# A nanobody against a Spiroplasma BspA family protein

The target was a BspA family leucine-rich repeat surface protein from an unclassified Spiroplasma.

Target sequence: MWQGPSQFNQDLSTWDVSRVTSMLSVFAGATSFNGNISNWDVSNVTDMLSMFNGSLKFDQDLSKWNVSNVRSVGGMFAGASSFNGNISTWDVSNVRSMSGMFTGCFLFNRDLSNWNVSSVEDMVGTFANTLAFNQDLSTWDVSTNVRIMTGMFAGSVLFDQDLSKWDVSNVLDHTHFAVGSAISNSNKLPKFKNFFINNTI

Starting nanobody, numbered sequentially along the chain: QVQLVESGGGLVQPGGSLRLSCVDSRSIFSNFILNWYRQAPGKERELVAALDSGGITPYADSVKGRFTISRDNAKNTVYLQMRDLKPEDTAVYYCNLLDLRDPGDFPWGQGTQVTVSS

In silico complex, binder last:
């Protein structure tokens, strides 16, 4: 496991990463990084936690990445405020945590409607402060394993999609789910149950 | 326990200026997204300004050109400089500081009242 330097901005297109199993924090804090890694073979990677956390300039097309073995993408693009790379093709069916995946991705607005999120347990802050995001997520199956949606769309000012048909009966914490979004306090919100998690701590 | 303390609100005439401050009990701002929200009477809370760790500052259209978000990392303080204030800017203003290393931590303070007389 290694972490890239904060000023690292090279074209790494010829690197052979095909044997790598963890990309934990590899470019975390690499504030100038926007190297071409679009053709990396990431098919053996199981962990992409914080991979581009704080990579302010990163904006590469990742549509060719095979992420089908990835289990964690928590914070993967958190603070990657320039990121709008194509990830619509990703197989995320083995992902367990999406906590903070796109927090602060100011420009991100890619179609995620075909993502299979049924294995995800944690969606805390997933789209918090995504200022351009407004893609249809009504087809997402969040009924099986998702337990936490705290702040999921907090500050997602343009997000105006109808989530009222989501089965959120198993979600235990939805504090500030959509504060500051276009769906805040509207009939487009999921029909959350009242669990008293935040009142007892 | 995170505590956010907003200050600097008050009563002001149209065209006037105020500077709001937000002090956070946490000592490190380098991995935060800094936000100012406001909530007018009978309205939903809305984002008015954000500042990322690299200095990009998006603003709501209603305040663009009049409001400036900034920070002083040595004082752990976030500012909202408001100029050319209008009656429609009357609201309780809240800061919200998102730690990119712990994205589930969404603390809110008590807010500070800004009232612009008509």
């Amino acid at each position: 496991m290694w972490q890239g330097p904060s000023q690292f901005n090279q074209d790494l297109s010829t690197w052979d990463v095909s044997r790598v199993t963890s990309m934990l924090s590899v470019f975390a804090g690499a504030t100038s990084f926007n190297g071409n890694i679009s053709n990396w073979d990431v098919s053996n990677v199981t962990d992409m936690l914080s991979m581009f956390n704080g990579s302010l300039k990163f904006d590469q097309d990742l549509s060719k990445w095979n992420v089908s073995n990835v289990r964690s993408v928590g914070g993967m693009f958190a603070g990657a405020s320039s990121f709008n790379g194509n990830i619509s093709t990703w197989d995320v069916s083995n992902v367990r945590s999406m906590s903070g995946m796109f927090t602060g991705c100011f420009l991100f607005n890619r179609d995620l409607s075909n993502w299979n999120v049924s294995s995800v347990e944690d969606m805390v802050g997933t789209f918090a402060n995504t200022l351009a995001f407004n893609q249809d997520l009504s087809t997402w199956d969040v009924s099986t394993n998702v337990r936490i949606m705290t702040g999921m769309f907090a500050g997602s000012v343009l997000f105006d999609q109808d989530l009222s048909k989501w089965d959120v009966s198993n979600v235990l914490d939805h504090t500030h789910f959509a504060v500051g979004s276009a769906i805040s306090n509207s009939n487009k919100l999921p029909k959350f149950k009242n669990f008293f998690i935040n009142n007892t701590i | 326990q995170v505590q956010l303390v907003e200050s600097g609100g008050g009563l002001v005439q149209p065209g006037g200026s105020l500077r709001l401050s937000c002090v956070d009990s946490r000592s490190i701002f380098s991995n935060f997204i800094l936000n100012w929200y406001r909530q007018a009477p009978g309205k939903e809370r809305e984002l008015v300004a954000a500042l990322d760790s690299g200095g990009i500052t998006p603003y709501a259209d209603s305040v663009k050109g009049r409001f400036t978000i900034s920070r002083d990392n040595a004082k752990n303080t976030v500012y909202l400089q408001m100029r050319d204030l209008k009656p429609e800017d009357t609201a309780v203003y809240y800061c919200n500081l998102l730690d990119l290393r712990d994205p589930g931590d969404f603390p809110w303070g008590q807010g500070t009242q800004v009232t612009v007389s008509s």

All structures and binding effects described here were computed, not measured.

## CDR2 and the target's Phe106

The first mutant put aspartate in place of the binder's Ile56, a CDR2 residue resting against target Phe106. This weakened predicted binding, so the starting design remained the reference, the best design so far. Aspartate still reached the ring, but a carboxylate was probably a poor partner for that nonpolar surface.

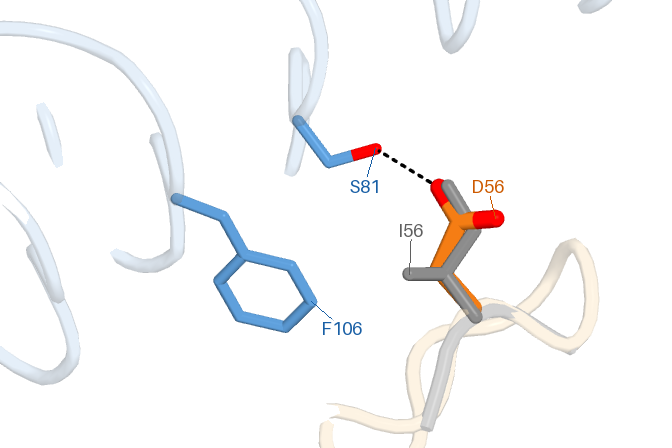
Aspartate (orange) in place of binder Ile56 (gray), with target Ser81 and Phe106 (blue). The close-ups each come from a single predicted structure, whose polar contacts are dashed; the text goes by what most predictions agree on, which may be fewer bonds.

Next came proline in place of the same Ile56. Modelled engagement fell below that of the reference. Proline kept the contact with target Phe106, and binder Leu100 gained one with target Thr103, so the cost may have lain in proline's constraint on the backbone.

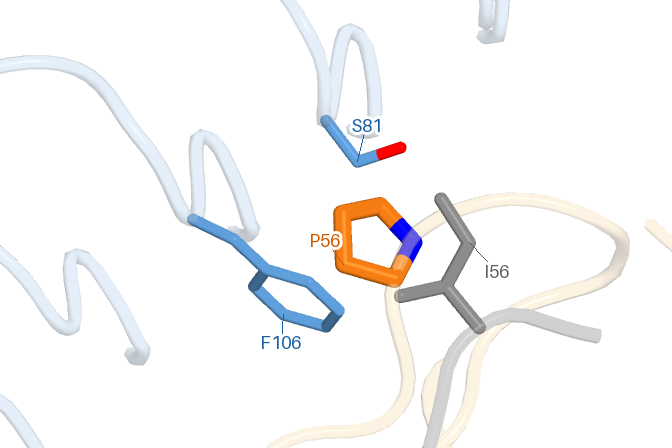
Proline in place of binder Ile56, with target Ser81 and Phe106.

A double mutant carried tyrosine in place of binder Ala50, which grazed target Phe106, and valine in place of Pro58, which lay against target Phe106 and Leu131. The prediction was strongly unfavorable. The nanobody could not be placed reliably; crowding by tyrosine was plausible, but either substitution could have been responsible.

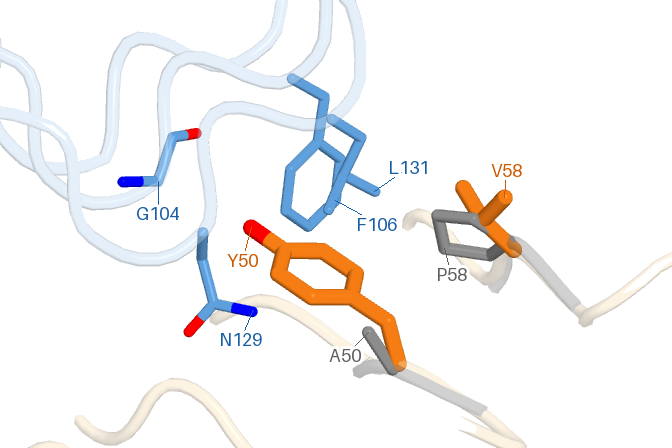
Tyrosine and valine in place of binder Ala50 and Pro58, overlaid on the reference pose, with target Gly104, Phe106, Asn129 and Leu131.

## Across the three CDRs

Isoleucine in place of binder Asp52, which hydrogen-bonded to target Ser81 and touched target Phe106, was paired with leucine in place of the binder's own Phe106, a CDR3 residue covering target Gly125, Ala128, Thr150, Gly151 and Ala154. The computed hold was far looser. No dependable binding mode emerged, leaving the loss of the hydrogen bond and of the broad ring as possible causes.

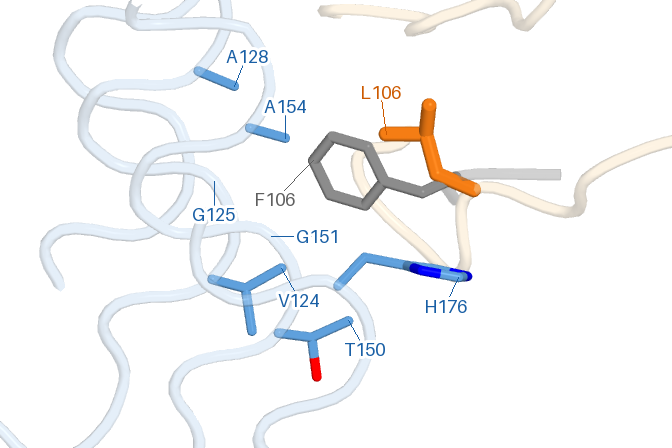
Leucine in place of binder Phe106, overlaid on the reference pose, with target residues including Ala128, Gly151 and Ala154.

Glutamine went in place of binder Pro103, which sat against target Gly100. It had essentially no effect on predicted binding and was not kept. Glutamine touched target Ser99 as well as Gly100, suggesting that this spot did not require proline.

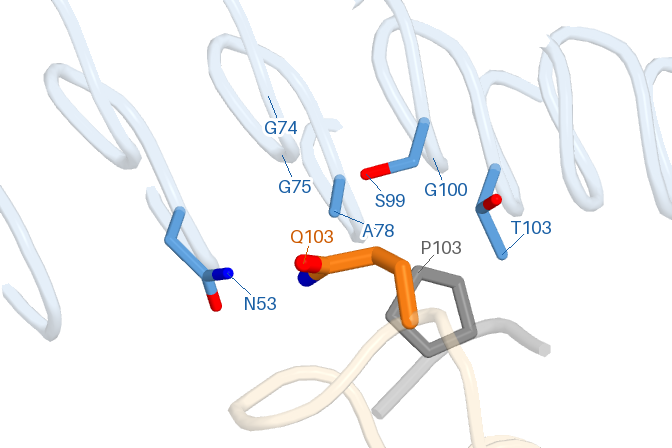
Glutamine in place of binder Pro103, with target residues including Ser99 and Gly100.

Glycine in place of binder Ile33, a CDR1 residue contacting target Thr103, Gly104 and Phe106, came with asparagine in place of binder Gly104, which skimmed target Val124 and Thr150. Modelled engagement dropped far below the reference. The pose was uncertain; removing isoleucine's side chain was a likely cause, though asparagine could have contributed.

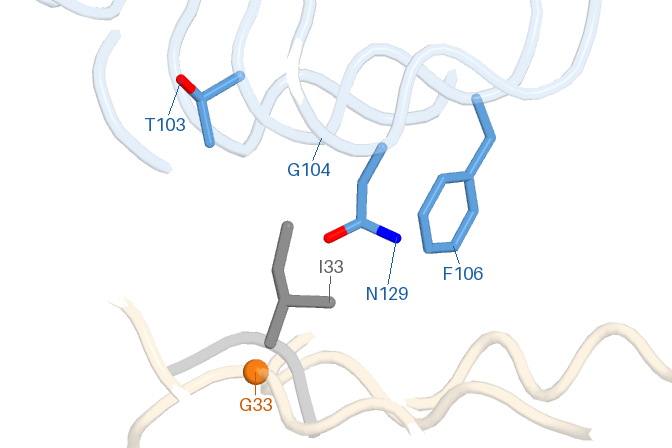
Glycine in place of binder Ile33, overlaid on the reference pose, with target Thr103, Gly104, Phe106 and Asn129.

Back in CDR2, valine was tried in place of Ile56, beside target Phe106. The prediction was favorable, and this mutant became the reference. Valine touched the same ring, so the contacts did not explain the gain. Given the aspartate and proline results, a compact, branched hydrocarbon seemed to fit best.

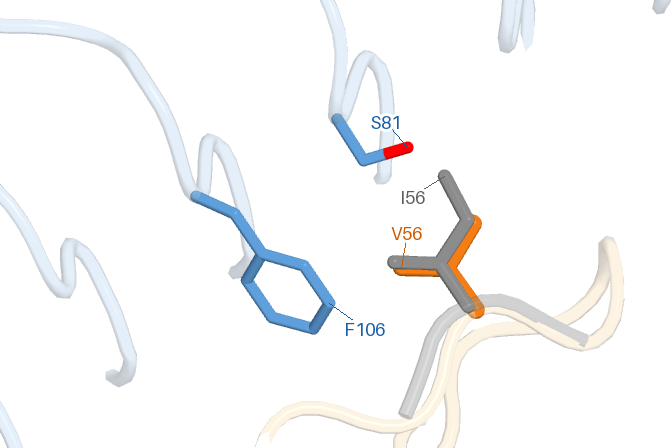
Valine in place of binder Ile56, with target Ser81 and Phe106.

The next mutant had glycine in place of binder Ser53, which only brushed target Leu56. The computed hold was neither appreciably tighter nor looser, and serine stayed. Glycine's contact was equally marginal, implying that the hydroxyl contributed little.

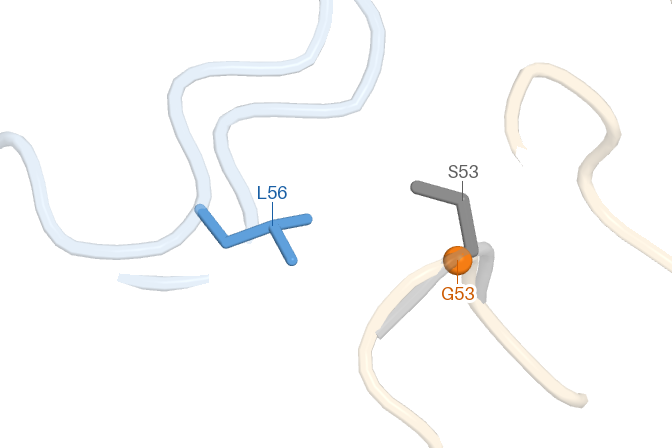
Glycine in place of binder Ser53, with target Leu56.

Arginine then went in place of binder Gly104, which scarcely reached target Val124. It improved predicted binding and joined Val56 in the reference. The long, positively charged side chain formed a salt bridge with target Asp122, the likely source of the gain.

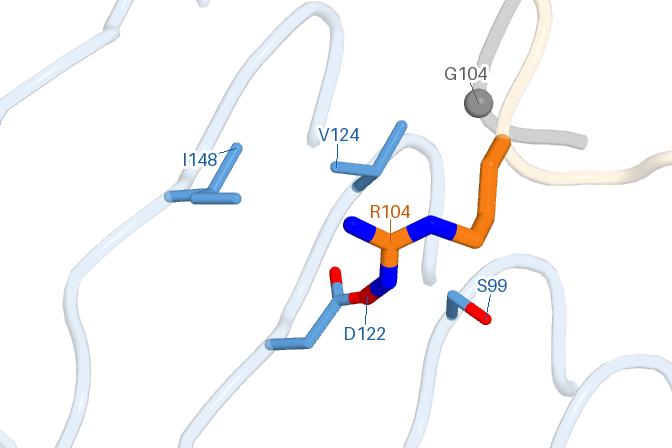
Arginine in place of binder Gly104, with target Ser99, Asp122, Val124 and Ile148.

Arginine was also tried in place of binder Leu100, which lay against target Ala78, Gly79 and Thr103 while its backbone hydrogen-bonded to target Asn53. Modelled engagement was greatly reduced. Arginine bonded to Asn53 and touched Ala78 but lost Gly79 and Thr103. Elsewhere, binder Ala50 met target Phe106, and a backbone hydrogen bond between binder Arg45 and target Gly180 disappeared. This uncharged patch probably offered little compensation for burying a charge.

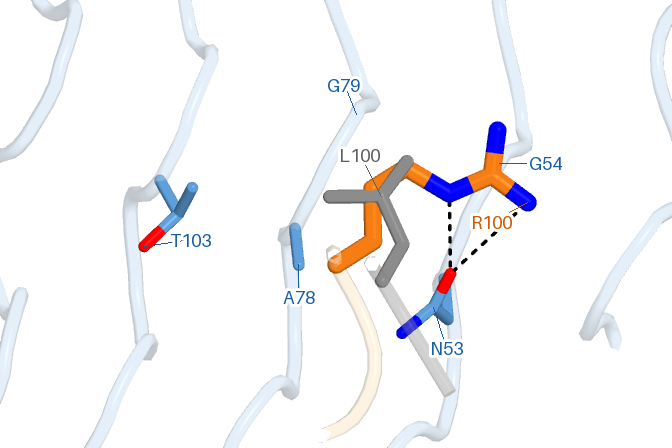
Arginine in place of binder Leu100, with target Asn53, Gly54, Ala78, Gly79 and Thr103.

## The surface around the target's Phe106 and Asn129

Another mutant had arginine in place of binder Ala50, which lightly touched target Phe106 and Asn129. The computed effect was strongly unfavorable. As with the mutant containing Tyr50, there was no convincing pose, suggesting too little room for a large side chain.

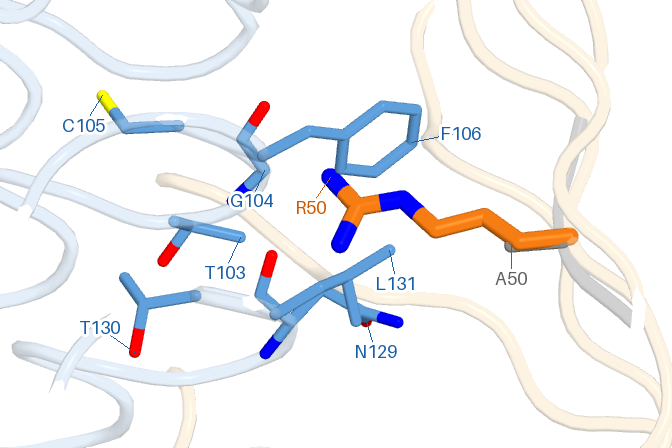
Arginine in place of binder Ala50, overlaid on the reference pose, with target residues including Phe106, Asn129 and Leu131.

Alanine went in place of binder Ile33, which in this reference contacted target Gly104 and Asn129. The predicted hold was much looser. The complex could not be modelled with confidence, but a methyl group presumably failed to fill isoleucine's space, consistent with the earlier mutant containing Gly33.

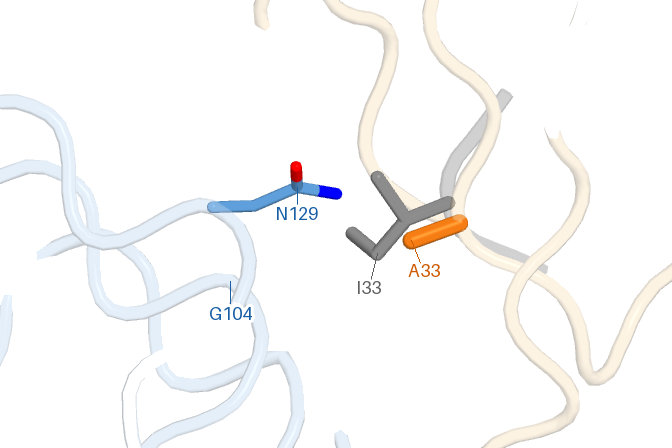
Alanine in place of binder Ile33, with target Gly104 and Asn129.

Histidine in place of the same Ile33 followed. It sharply weakened predicted binding. Histidine touched target Gly79, Gly104 and Phe106 but not Asn129, while binder Ala50 gained contact with target Phe106, and binder Leu98 with target Thr103 and Asn129. These contacts apparently could not make up for isoleucine's shape and nonpolar character.

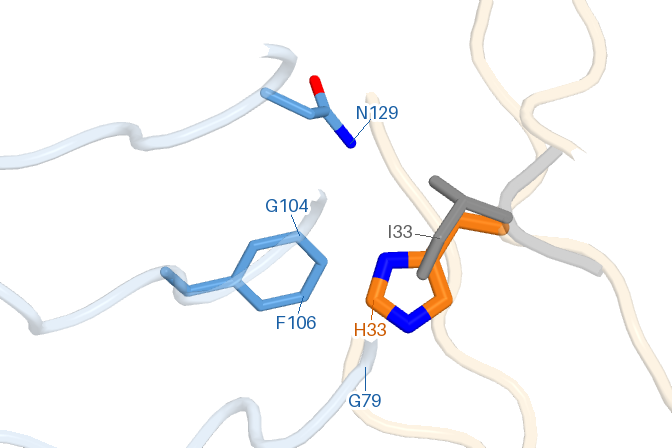
Histidine in place of binder Ile33, with target Gly79, Gly104, Phe106 and Asn129.

Leucine was placed at binder Pro58, which spanned target Phe106 and Leu131. Modelled engagement was lower than the reference's. Leucine retained only Leu131, although binder Tyr37 and Leu47 picked up target Val179 and Gly155, respectively. Proline often sits well against aromatic rings, and losing that pairing probably mattered.

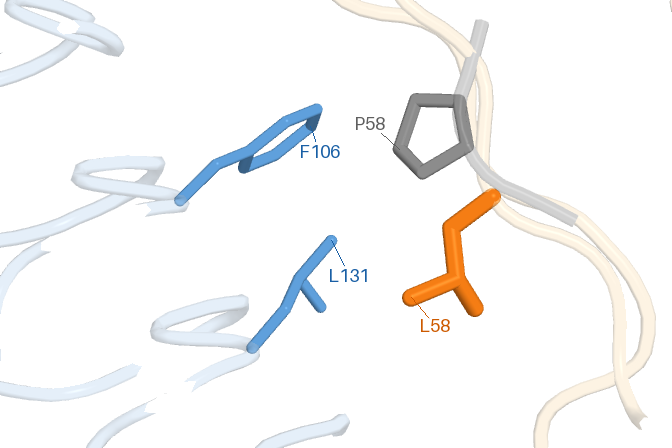
Leucine in place of binder Pro58, with target Phe106 and Leu131.

Methionine went in place of binder Asp52, the hydrogen-bond partner of target Ser81 and a neighbor of target Phe106. The prediction was neutral, and aspartate stayed. Methionine lay against target Gly79, Ser81 and Phe106, perhaps trading the hydrogen bond for nonpolar contact. Elsewhere in the binder, Leu98 and Pro103 gained contacts while Ile33, Tyr37 and Arg45 lost some.

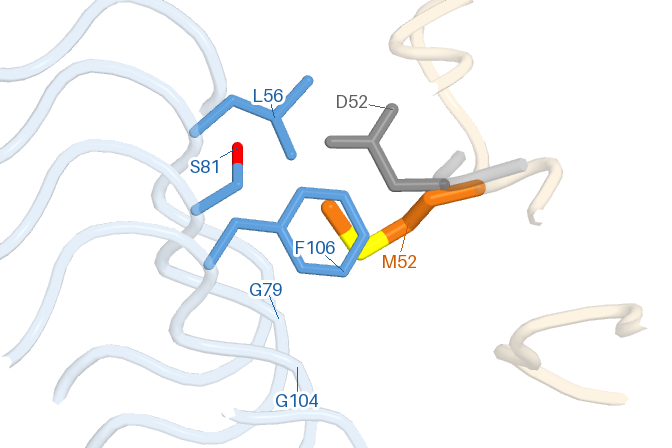
Methionine in place of binder Asp52, with target residues including Gly79, Ser81 and Phe106.

## The CDR3 footprint and the target's Leu56

Tyrosine was tried in place of binder Phe106, then covering target Ala128, Gly151 and Ala154. The computed hold was about the same, so phenylalanine remained. Tyrosine kept only Ala154, while binder Pro103 gained target Val124. The site seemed to accept either ring, with no benefit from the hydroxyl.

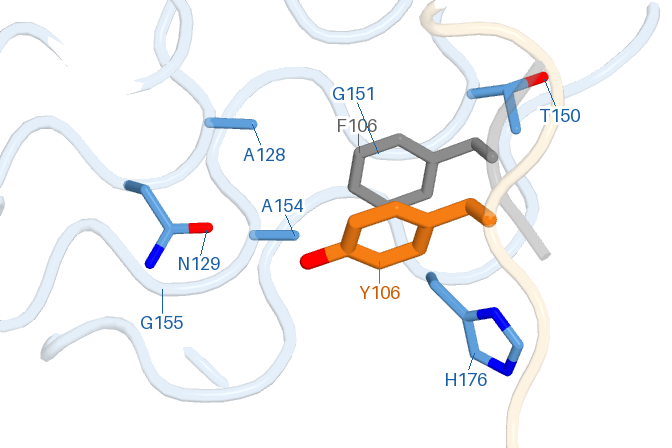
Tyrosine in place of binder Phe106, with target residues including Ala128, Gly151 and Ala154.

Alanine in place of binder Leu34, which made no consistent target contact, was combined with glutamine in place of Ser53, at the fringe of target Leu56. The pair improved predicted binding, and both entered the reference. Glutamine's longer side chain settled against Leu56, Ala34 still made no lasting contact, and binder Leu100 lost target Thr103. The added reach may have helped, but an indirect effect of Ala34 could not be excluded.

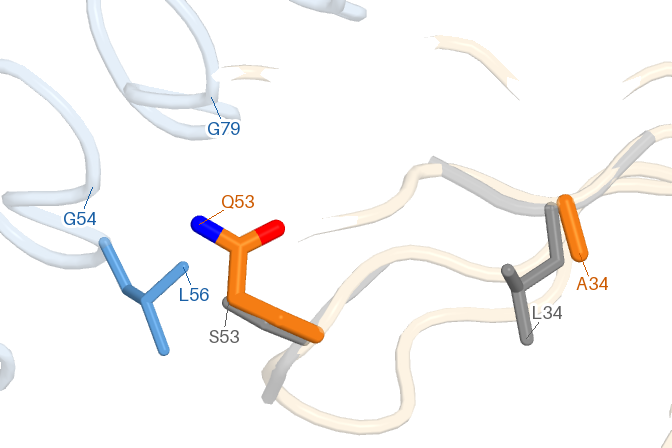
Glutamine and alanine in place of binder Ser53 and Leu34, with target Gly54, Leu56 and Gly79.

Isoleucine went in place of binder Leu98, which rested on target Thr103 and Asn129. Modelled engagement was comparable to the reference, which was retained. Isoleucine kept only Thr103, and binder Phe106 lost target Ala154, suggesting that neither lost contact was decisive.

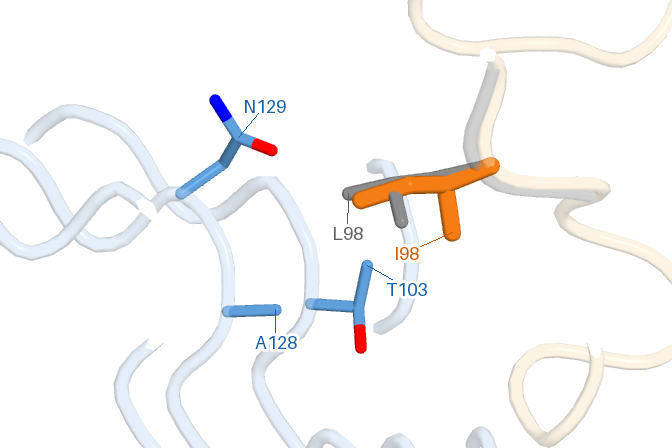
Isoleucine in place of binder Leu98, with target Thr103, Ala128 and Asn129.

## The whole interface

The best design carried Ala34, Gln53, Val56 and Arg104. Its interface was modelled with confidence, and its predicted binding was far better than the starting nanobody's.

Final sequence: QVQLVESGGGLVQPGGSLRLSCVDSRSIFSNFIANWYRQAPGKERELVAALDQGGVTPYADSVKGRFTISRDNAKNTVYLQMRDLKPEDTAVYYCNLLDLRDPRDFPWGQGTQVTVSS

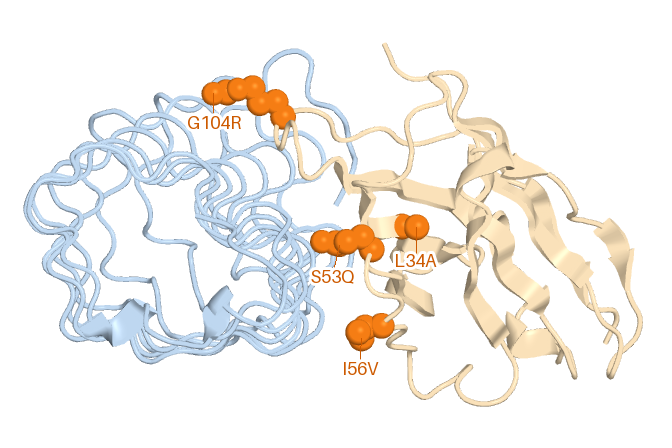
The final complex, with the target pale blue, the binder pale orange and the side chains that differ from the start as orange spheres.

Several binder contacts were never tested by substitution. Asn35, Glu44 and Trp108 hydrogen-bonded to target Asn129, Asn185 and His176, respectively, and Tyr37 to the backbone of target Gly155. Binder Arg45 and Trp108 met target Val179, and binder Leu47 met target Val157.

Among the positions tested, the predictions favored closely fitted nonpolar side chains: Ile33 against target Thr103 and Gly104, Val56 and Pro58 around target Phe106, a small Ala50 nearby, and Leu100 over target Ala78 and Gly79. They favored added charge where it found a partner, as binder Arg104 did in target Asp122, and they favored Gln53, beside target Leu56, together with Ala34. Either phenylalanine or tyrosine served at binder position 106, and positions 52, 98 and 103 allowed some latitude. The predictions argued against shrinking Ile33 or replacing it with histidine, and against bulk at binder position 50, aspartate or proline at 56, leucine at 58 and arginine at 100.